Design review of a nanobody against a Sphingobacteriaceae carboxypeptidase regulatory-like domain-containing protein

Target sequence: MIGIGAVLHEEISDYYIIPEIPFLLEERIEENIRHTELELLVTDSETGRAISNAMISLDSINRTAVCDDHGKVIIKEVITGDLILDVIVWGYKASSTEVFLSAWDRNTRHIKMIRNC

Starting nanobody sequence: QVQLVESGGGLVQAGGSLRLSCAVSGRSFSNYLMGWFRQAPGKEREFVATIRGSDGSTLYADSVKGRFTISRDTAKNMVFLQMNSLKIEDTALYYCAVTMDLGGTLYLYEEFVLYWGQGTQVTVSS

The site under review on this carboxypeptidase regulatory-like domain-containing protein takes in strand residues M55 to S57, N62, I84, D86 to I88, S95 and S96, together with loop residues D59, V89, W90, Y92 to A94 and N116. The binder is a 126-residue VHH, numbered sequentially along its chain and not by an antibody scheme. Its starting version has no reliable modelled position on the target.

All interfaces here are computer models, and every effect on binding is predicted from them, not measured. Each candidate makes one swap in the incumbent, the best design so far, and is compared with it.

The first candidate is M100F, in the binder's CDR3, where the methionine has no contacts that can be trusted. The predicted grip of the M100F variant on the target loosens. The variant cannot be placed reliably either, so contacts do not explain the decline. The starting design remains the incumbent.

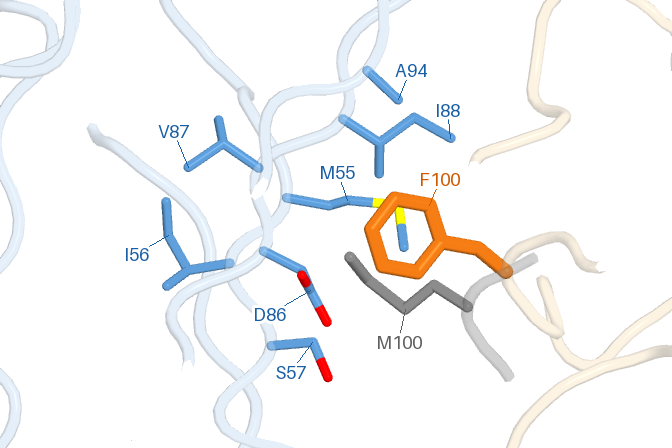
M100F is shown with the old side chain in gray, the new one in orange, and target residues M55, I56, S57, D86, V87, I88 and A94 in blue. Dashes in these pictures mark polar contacts in a single prediction; the text follows the consensus of the predictions, so the two can differ.

N31L replaces a polar CDR1 asparagine, whose partners are likewise unknown, with a hydrophobic side chain of similar size. The variant is predicted to engage the target less strongly than the incumbent does. No dependable arrangement emerges to suggest a reason, and the binder keeps N31.

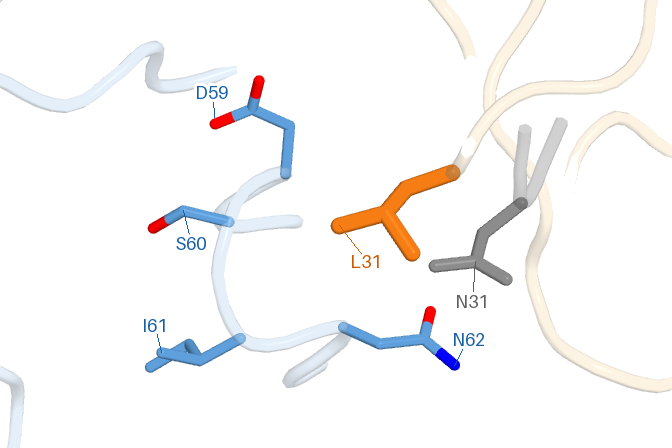
N31L is shown beside target residues D59, S60, I61 and N62.

L102P puts proline into CDR3 in place of a leucine with no established contacts. The computed call on binding is strongly favorable. The nanobody now takes up a definite position, although the proline only grazes target M55. So slight a contact is unlikely to account for the gain. More plausibly, proline restricts the backbone and holds CDR3 in a shape that presents its other side chains to the target. L102P is carried forward.

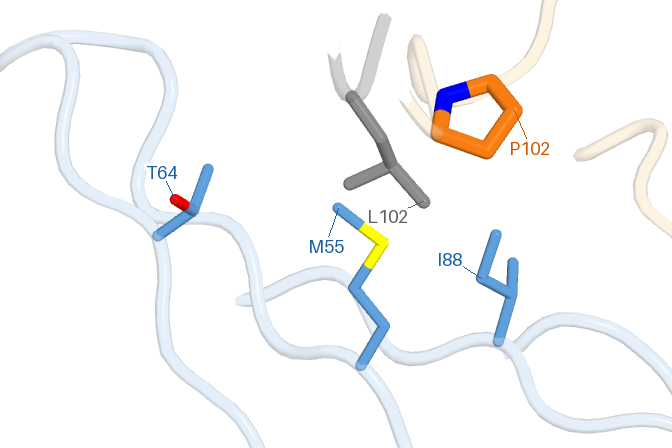
L102P is shown with target residues M55, T64 and I88.

M100F is next made in this new incumbent, where the binder's methionine lies against target M55, I56, S57, D86, V87 and I88. The modelled grip loosens sharply, and the nanobody no longer settles in a credible position. A flexible, unbranched methionine can follow the surface across these target strands, whereas a rigid phenyl ring probably cannot fit the same space. M100 stays.

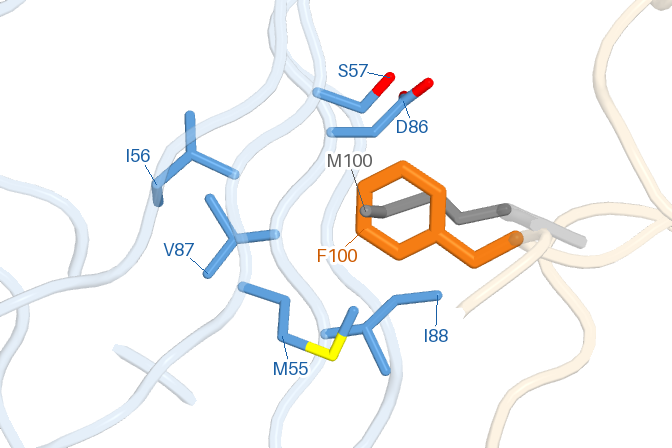
M100F is shown among target residues M55, I56, S57, D86, V87 and I88.

E111D shortens an acidic CDR3 side chain that rests against target W90. The variant is expected to engage the target about as strongly as the incumbent does. The aspartate makes a hydrogen bond to target N116 in place of the W90 contact, which may amount to an even trade. The swap is not adopted.

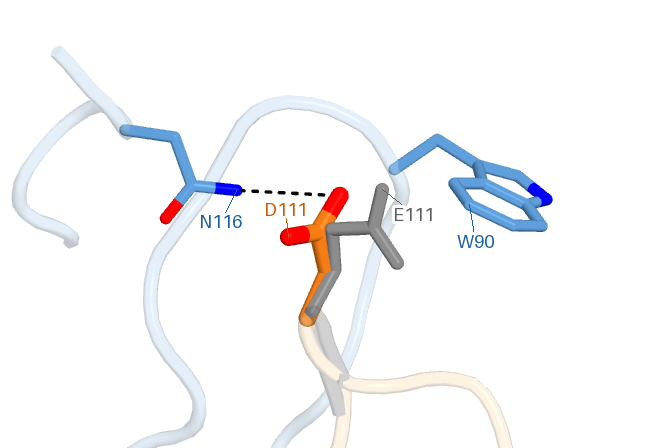
E111D is shown with target residues W90 and N116.

R27A cuts a CDR1 arginine back to a methyl group. In the incumbent, that arginine leans on target I84, forms a salt bridge with D86 and hydrogen-bonds to S96. The predicted effect on binding is strongly unfavorable, and the variant has no trustworthy placement. Alanine offers neither the charge nor the reach for those interactions, which suggests that the arginine helps anchor CDR1. It is retained.

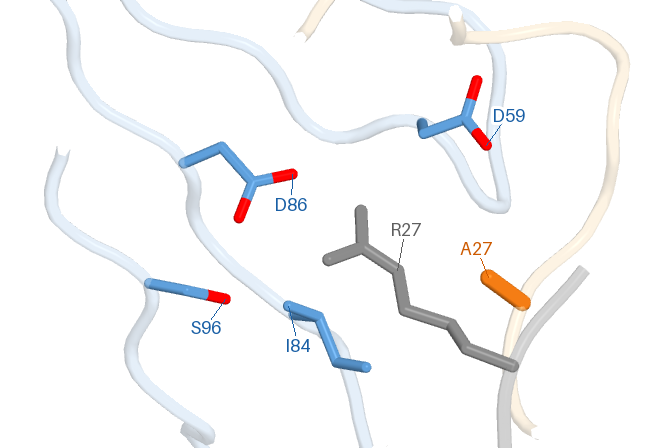
R27A is laid onto the earlier design's pose, with target residues D59, I84, D86 and S96.

P102N exchanges the CDR3 proline, with its glancing contact to target M55, for asparagine. The computed grip loosens greatly. The asparagine actually sits more fully against M55, binder R27 gains contact and a salt bridge with target D59, and binder E111 hydrogen-bonds to the backbone of target G91. Against this, binder M100 loses contact with target I56. The contacts alone account poorly for so large a drop, but proline's advantage over both leucine and asparagine fits a role in shaping the loop. P102 stays.

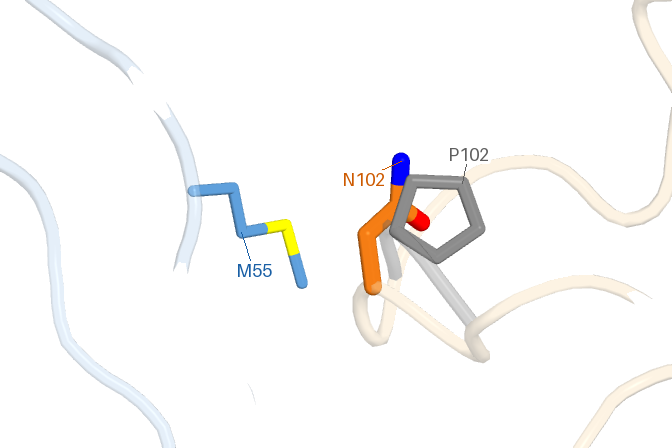
P102N is shown next to target residue M55.

F112W enlarges a CDR3 aromatic residue that sits against target I88, V89 and W90. The variant is predicted to engage the target more strongly than the incumbent does. Tryptophan keeps those contacts and adds a hydrogen bond to the backbone of V89. Elsewhere, binder R27 gains a salt bridge with target D59, and binder E111 comes up against target N116. The indole likely suits this patch because it combines a broad hydrophobic face with an NH donor that phenylalanine lacks. F112W joins L102P in the incumbent.

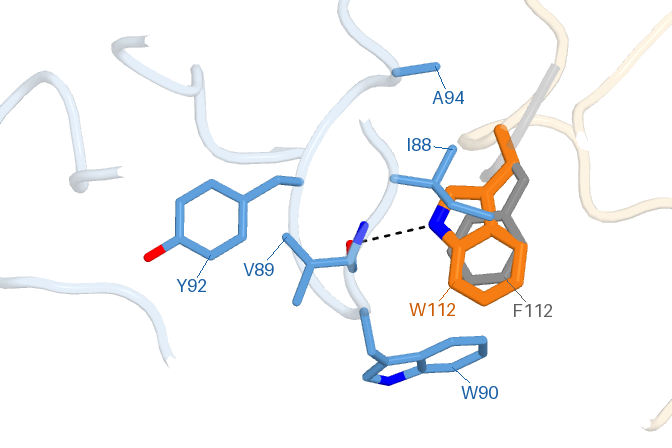
F112W is shown with target residues I88, V89, W90, Y92 and A94.

M100F is now tried alongside binder W112, with the methionine touching target M55, S57, D86, V87 and I88. The call on predicted binding is heavily unfavorable, and the model loses any clear docking arrangement. The tryptophan apparently does not compensate for a ring on this part of the strands. The incumbent is unchanged.

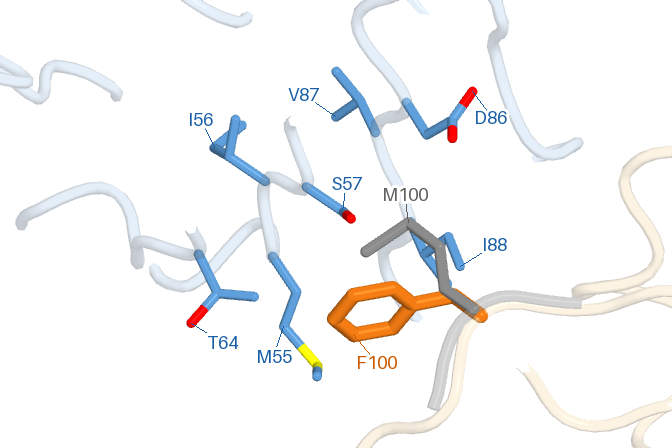
M100F is shown with target residues M55, I56, S57, T64, D86, V87 and I88.

Y32Q replaces a CDR1 tyrosine that hydrogen-bonds to target S57 and D86 while lying against D59 and D86. The expected grip on the target loosens markedly, and the variant's position becomes uncertain. Glutamine can also form hydrogen bonds, so polarity alone seems insufficient. The tyrosine ring probably supplies contact surface while holding its hydroxyl at the distance these partners require. Y32 is kept.

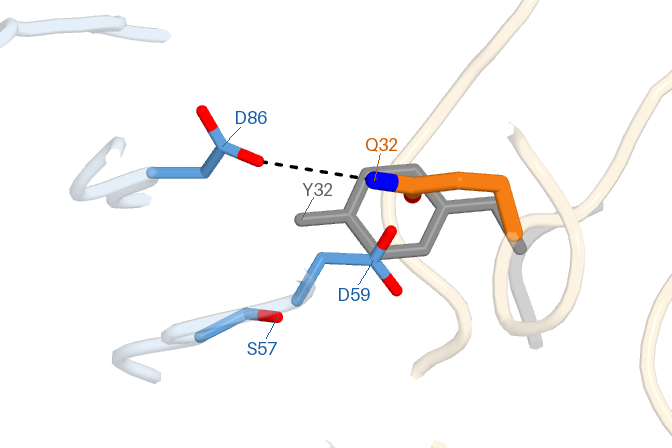
Y32Q is shown with target residues S57, D59 and D86.

R27Y puts an aromatic side chain where the binder's arginine forms salt bridges with target D59 and D86 and touches I84. The variant is computed to engage the target far less strongly than the incumbent does, and it yields no convincing complex. Since neither small alanine nor bulky tyrosine can stand in, the likely requirement is a positive charge that reaches the target's aspartates. R27 stays.

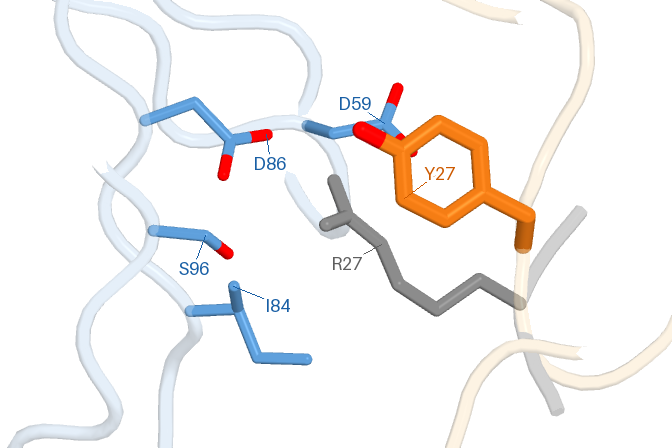
R27Y is laid onto the earlier design's pose, near target residues D59, I84, D86 and S96.

Y109G removes a CDR3 ring that rests on target W90. The computed verdict on binding is strongly unfavorable, with no dependable placement for the nanobody. Glycine both gives up the aromatic contact and frees the backbone. Either could contribute, and this swap does not separate them. The binder keeps Y109.

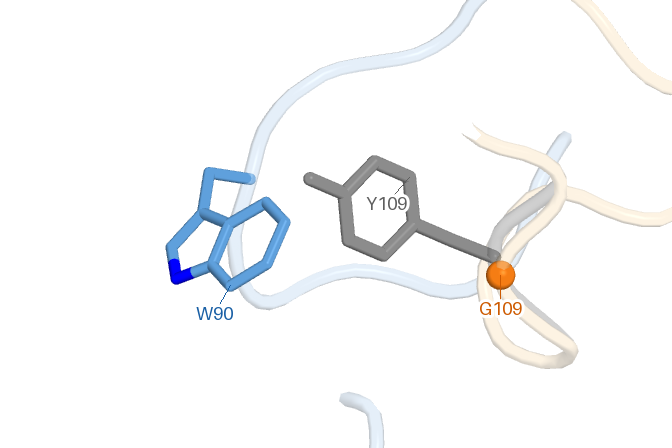
Y109G is laid onto the earlier design's pose, beside target residue W90.

S28P introduces proline into CDR1, at a serine that only brushes target D59. The predicted grip loosens severely, and the binding orientation is no longer well defined. The serine's faint contact does not explain this. Proline may force a backbone shape that displaces the neighbouring binder residue R27, since rigidity helps only when it favors a useful conformation. S28 is retained.

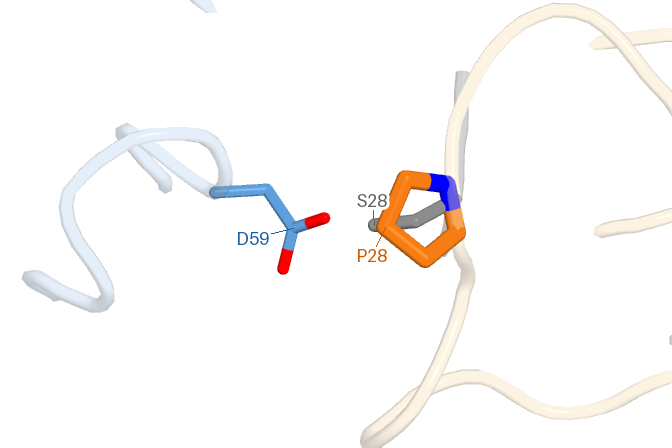
S28P is shown next to target residue D59.

E111D is made in the incumbent that carries both P102 and W112. Here the glutamate shares a backbone-to-backbone hydrogen bond with target A94, and both touches and hydrogen-bonds to target N116. The variant is predicted to engage the target more strongly than the incumbent does. Aspartate makes the same contacts, so they do not explain the gain. With the residue already facing N116 in this background, a shorter side chain may hold the interaction at less cost in flexibility, whereas earlier the swap meant giving up target W90. E111D is carried forward.

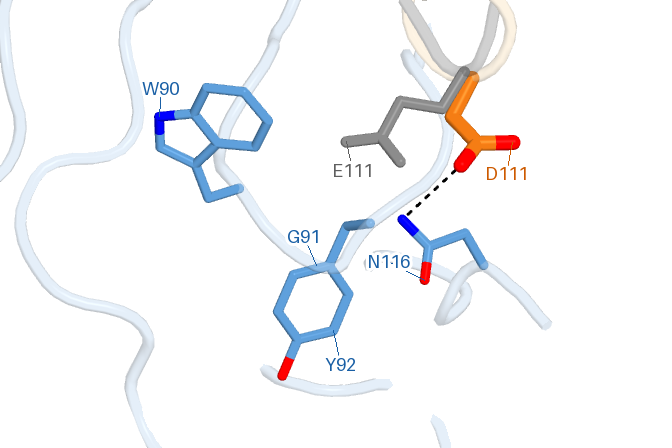
E111D is shown with target residues W90, G91, Y92 and N116.

M100F is tried with binder D111 in place, where the methionine spans target M55, I56, S57, D86, V87 and I88. The modelled effect on binding is strongly unfavorable, and the nanobody cannot be positioned with confidence. Phenylalanine has lost ground in every background tried, which points to a local mismatch in shape. M100 remains.

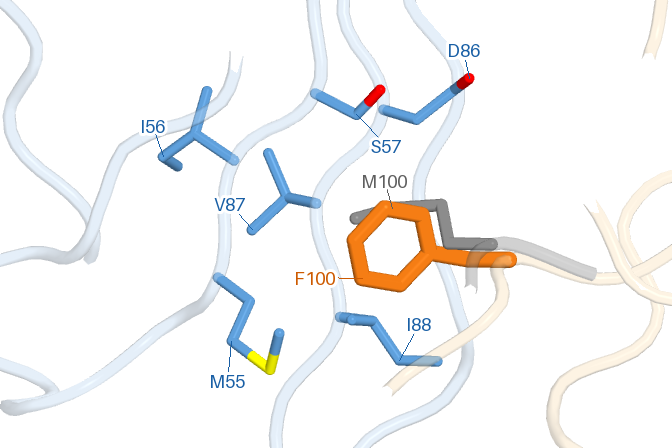
M100F is shown against target residues M55, I56, S57, D86, V87 and I88.

W112L substitutes a smaller aliphatic side chain for the CDR3 tryptophan, which covers target I88, V89 and W90 and hydrogen-bonds to the V89 backbone. The computed grip loosens greatly. Leucine still reaches I88 and W90 but loses both interactions with V89. Binder D111 also loses its hydrogen bonds to target A94 and N116, and binder M100 parts from target I56, although binder P102 settles against target M55. Hydrophobic character alone seems inadequate here, and the indole may also help seat the rest of CDR3. W112 stays.

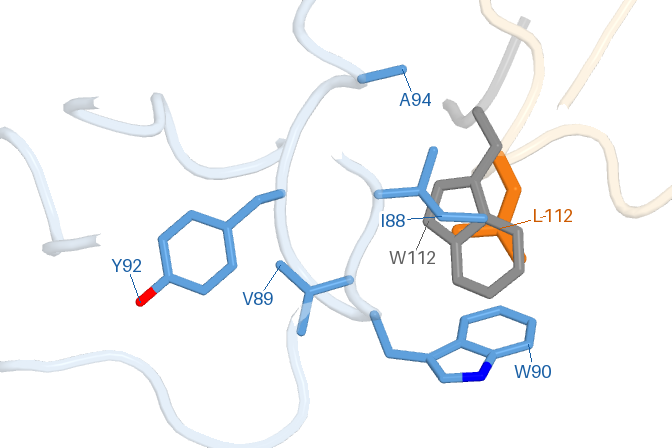
W112L is shown with target residues I88, V89, W90, Y92 and A94.

Y32D places a short acidic side chain in CDR1, where the tyrosine hydrogen-bonds to target S57 and D86 and lies against both of them and D59. The variant is expected to engage the target far less strongly than the incumbent does. The new aspartate sits near the like charge of target D59, and binder R27 loses contact with target I84, while binder Y115 gains a hydrogen bond to target D86. Repulsion probably contributes, but neutral glutamine also fared badly, so losing the tyrosine's ring and hydroxyl may be the common cause. The incumbent stands.

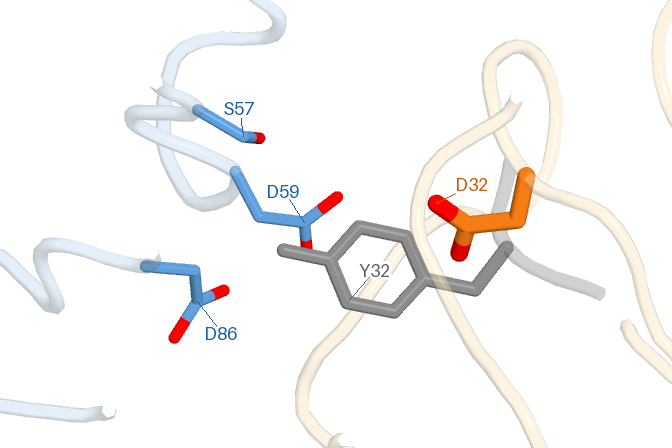
Y32D is shown with target residues S57, D59 and D86.

The best design overall carries L102P, E111D and F112W. It is predicted to bind far better than the starting nanobody, though confidence in its modelled interface is only moderate.

Final nanobody sequence: QVQLVESGGGLVQAGGSLRLSCAVSGRSFSNYLMGWFRQAPGKEREFVATIRGSDGSTLYADSVKGRFTISRDTAKNMVFLQMNSLKIEDTALYYCAVTMDPGGTLYLYEDWVLYWGQGTQVTVSS

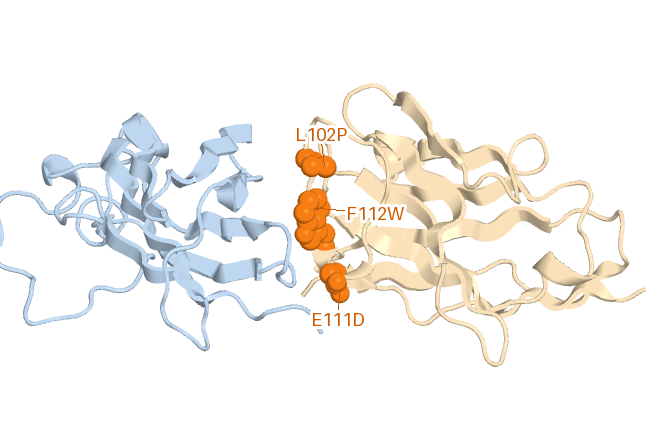
The whole final complex is shown with the target in pale blue, the binder in pale orange, and the side chains changed by L102P, E111D and F112W as orange spheres.

The predictions favor a binder that meets the target's acidic patch with CDR1 and its largely hydrophobic strand and loop surface with CDR3. In CDR1, that means a long, positive arginine at 27 for target D59 and D86, and a tyrosine at 32 to hydrogen-bond with target S57 and D86. Binder N31 adds a hydrogen bond to target N62, though it was varied only in the starting design.

In CDR3, they favor flexible methionine at 100 across the target strands, proline at 102, probably for loop shape, and tyrosine at 109 against target W90. Position 112 does best with tryptophan, which covers target I88 to W90 and bonds to the V89 backbone. With that tryptophan present, aspartate is preferred at 111, beside target A94 and N116. Binder L114 touches target D86 and A94, but its preferences are untested.

The predictions argue against giving the binder phenylalanine at 100, an uncharged residue at 27, proline at 28, glutamine or aspartate at 32, leucine or asparagine at 102, or a smaller, nonaromatic replacement at 109 or 112.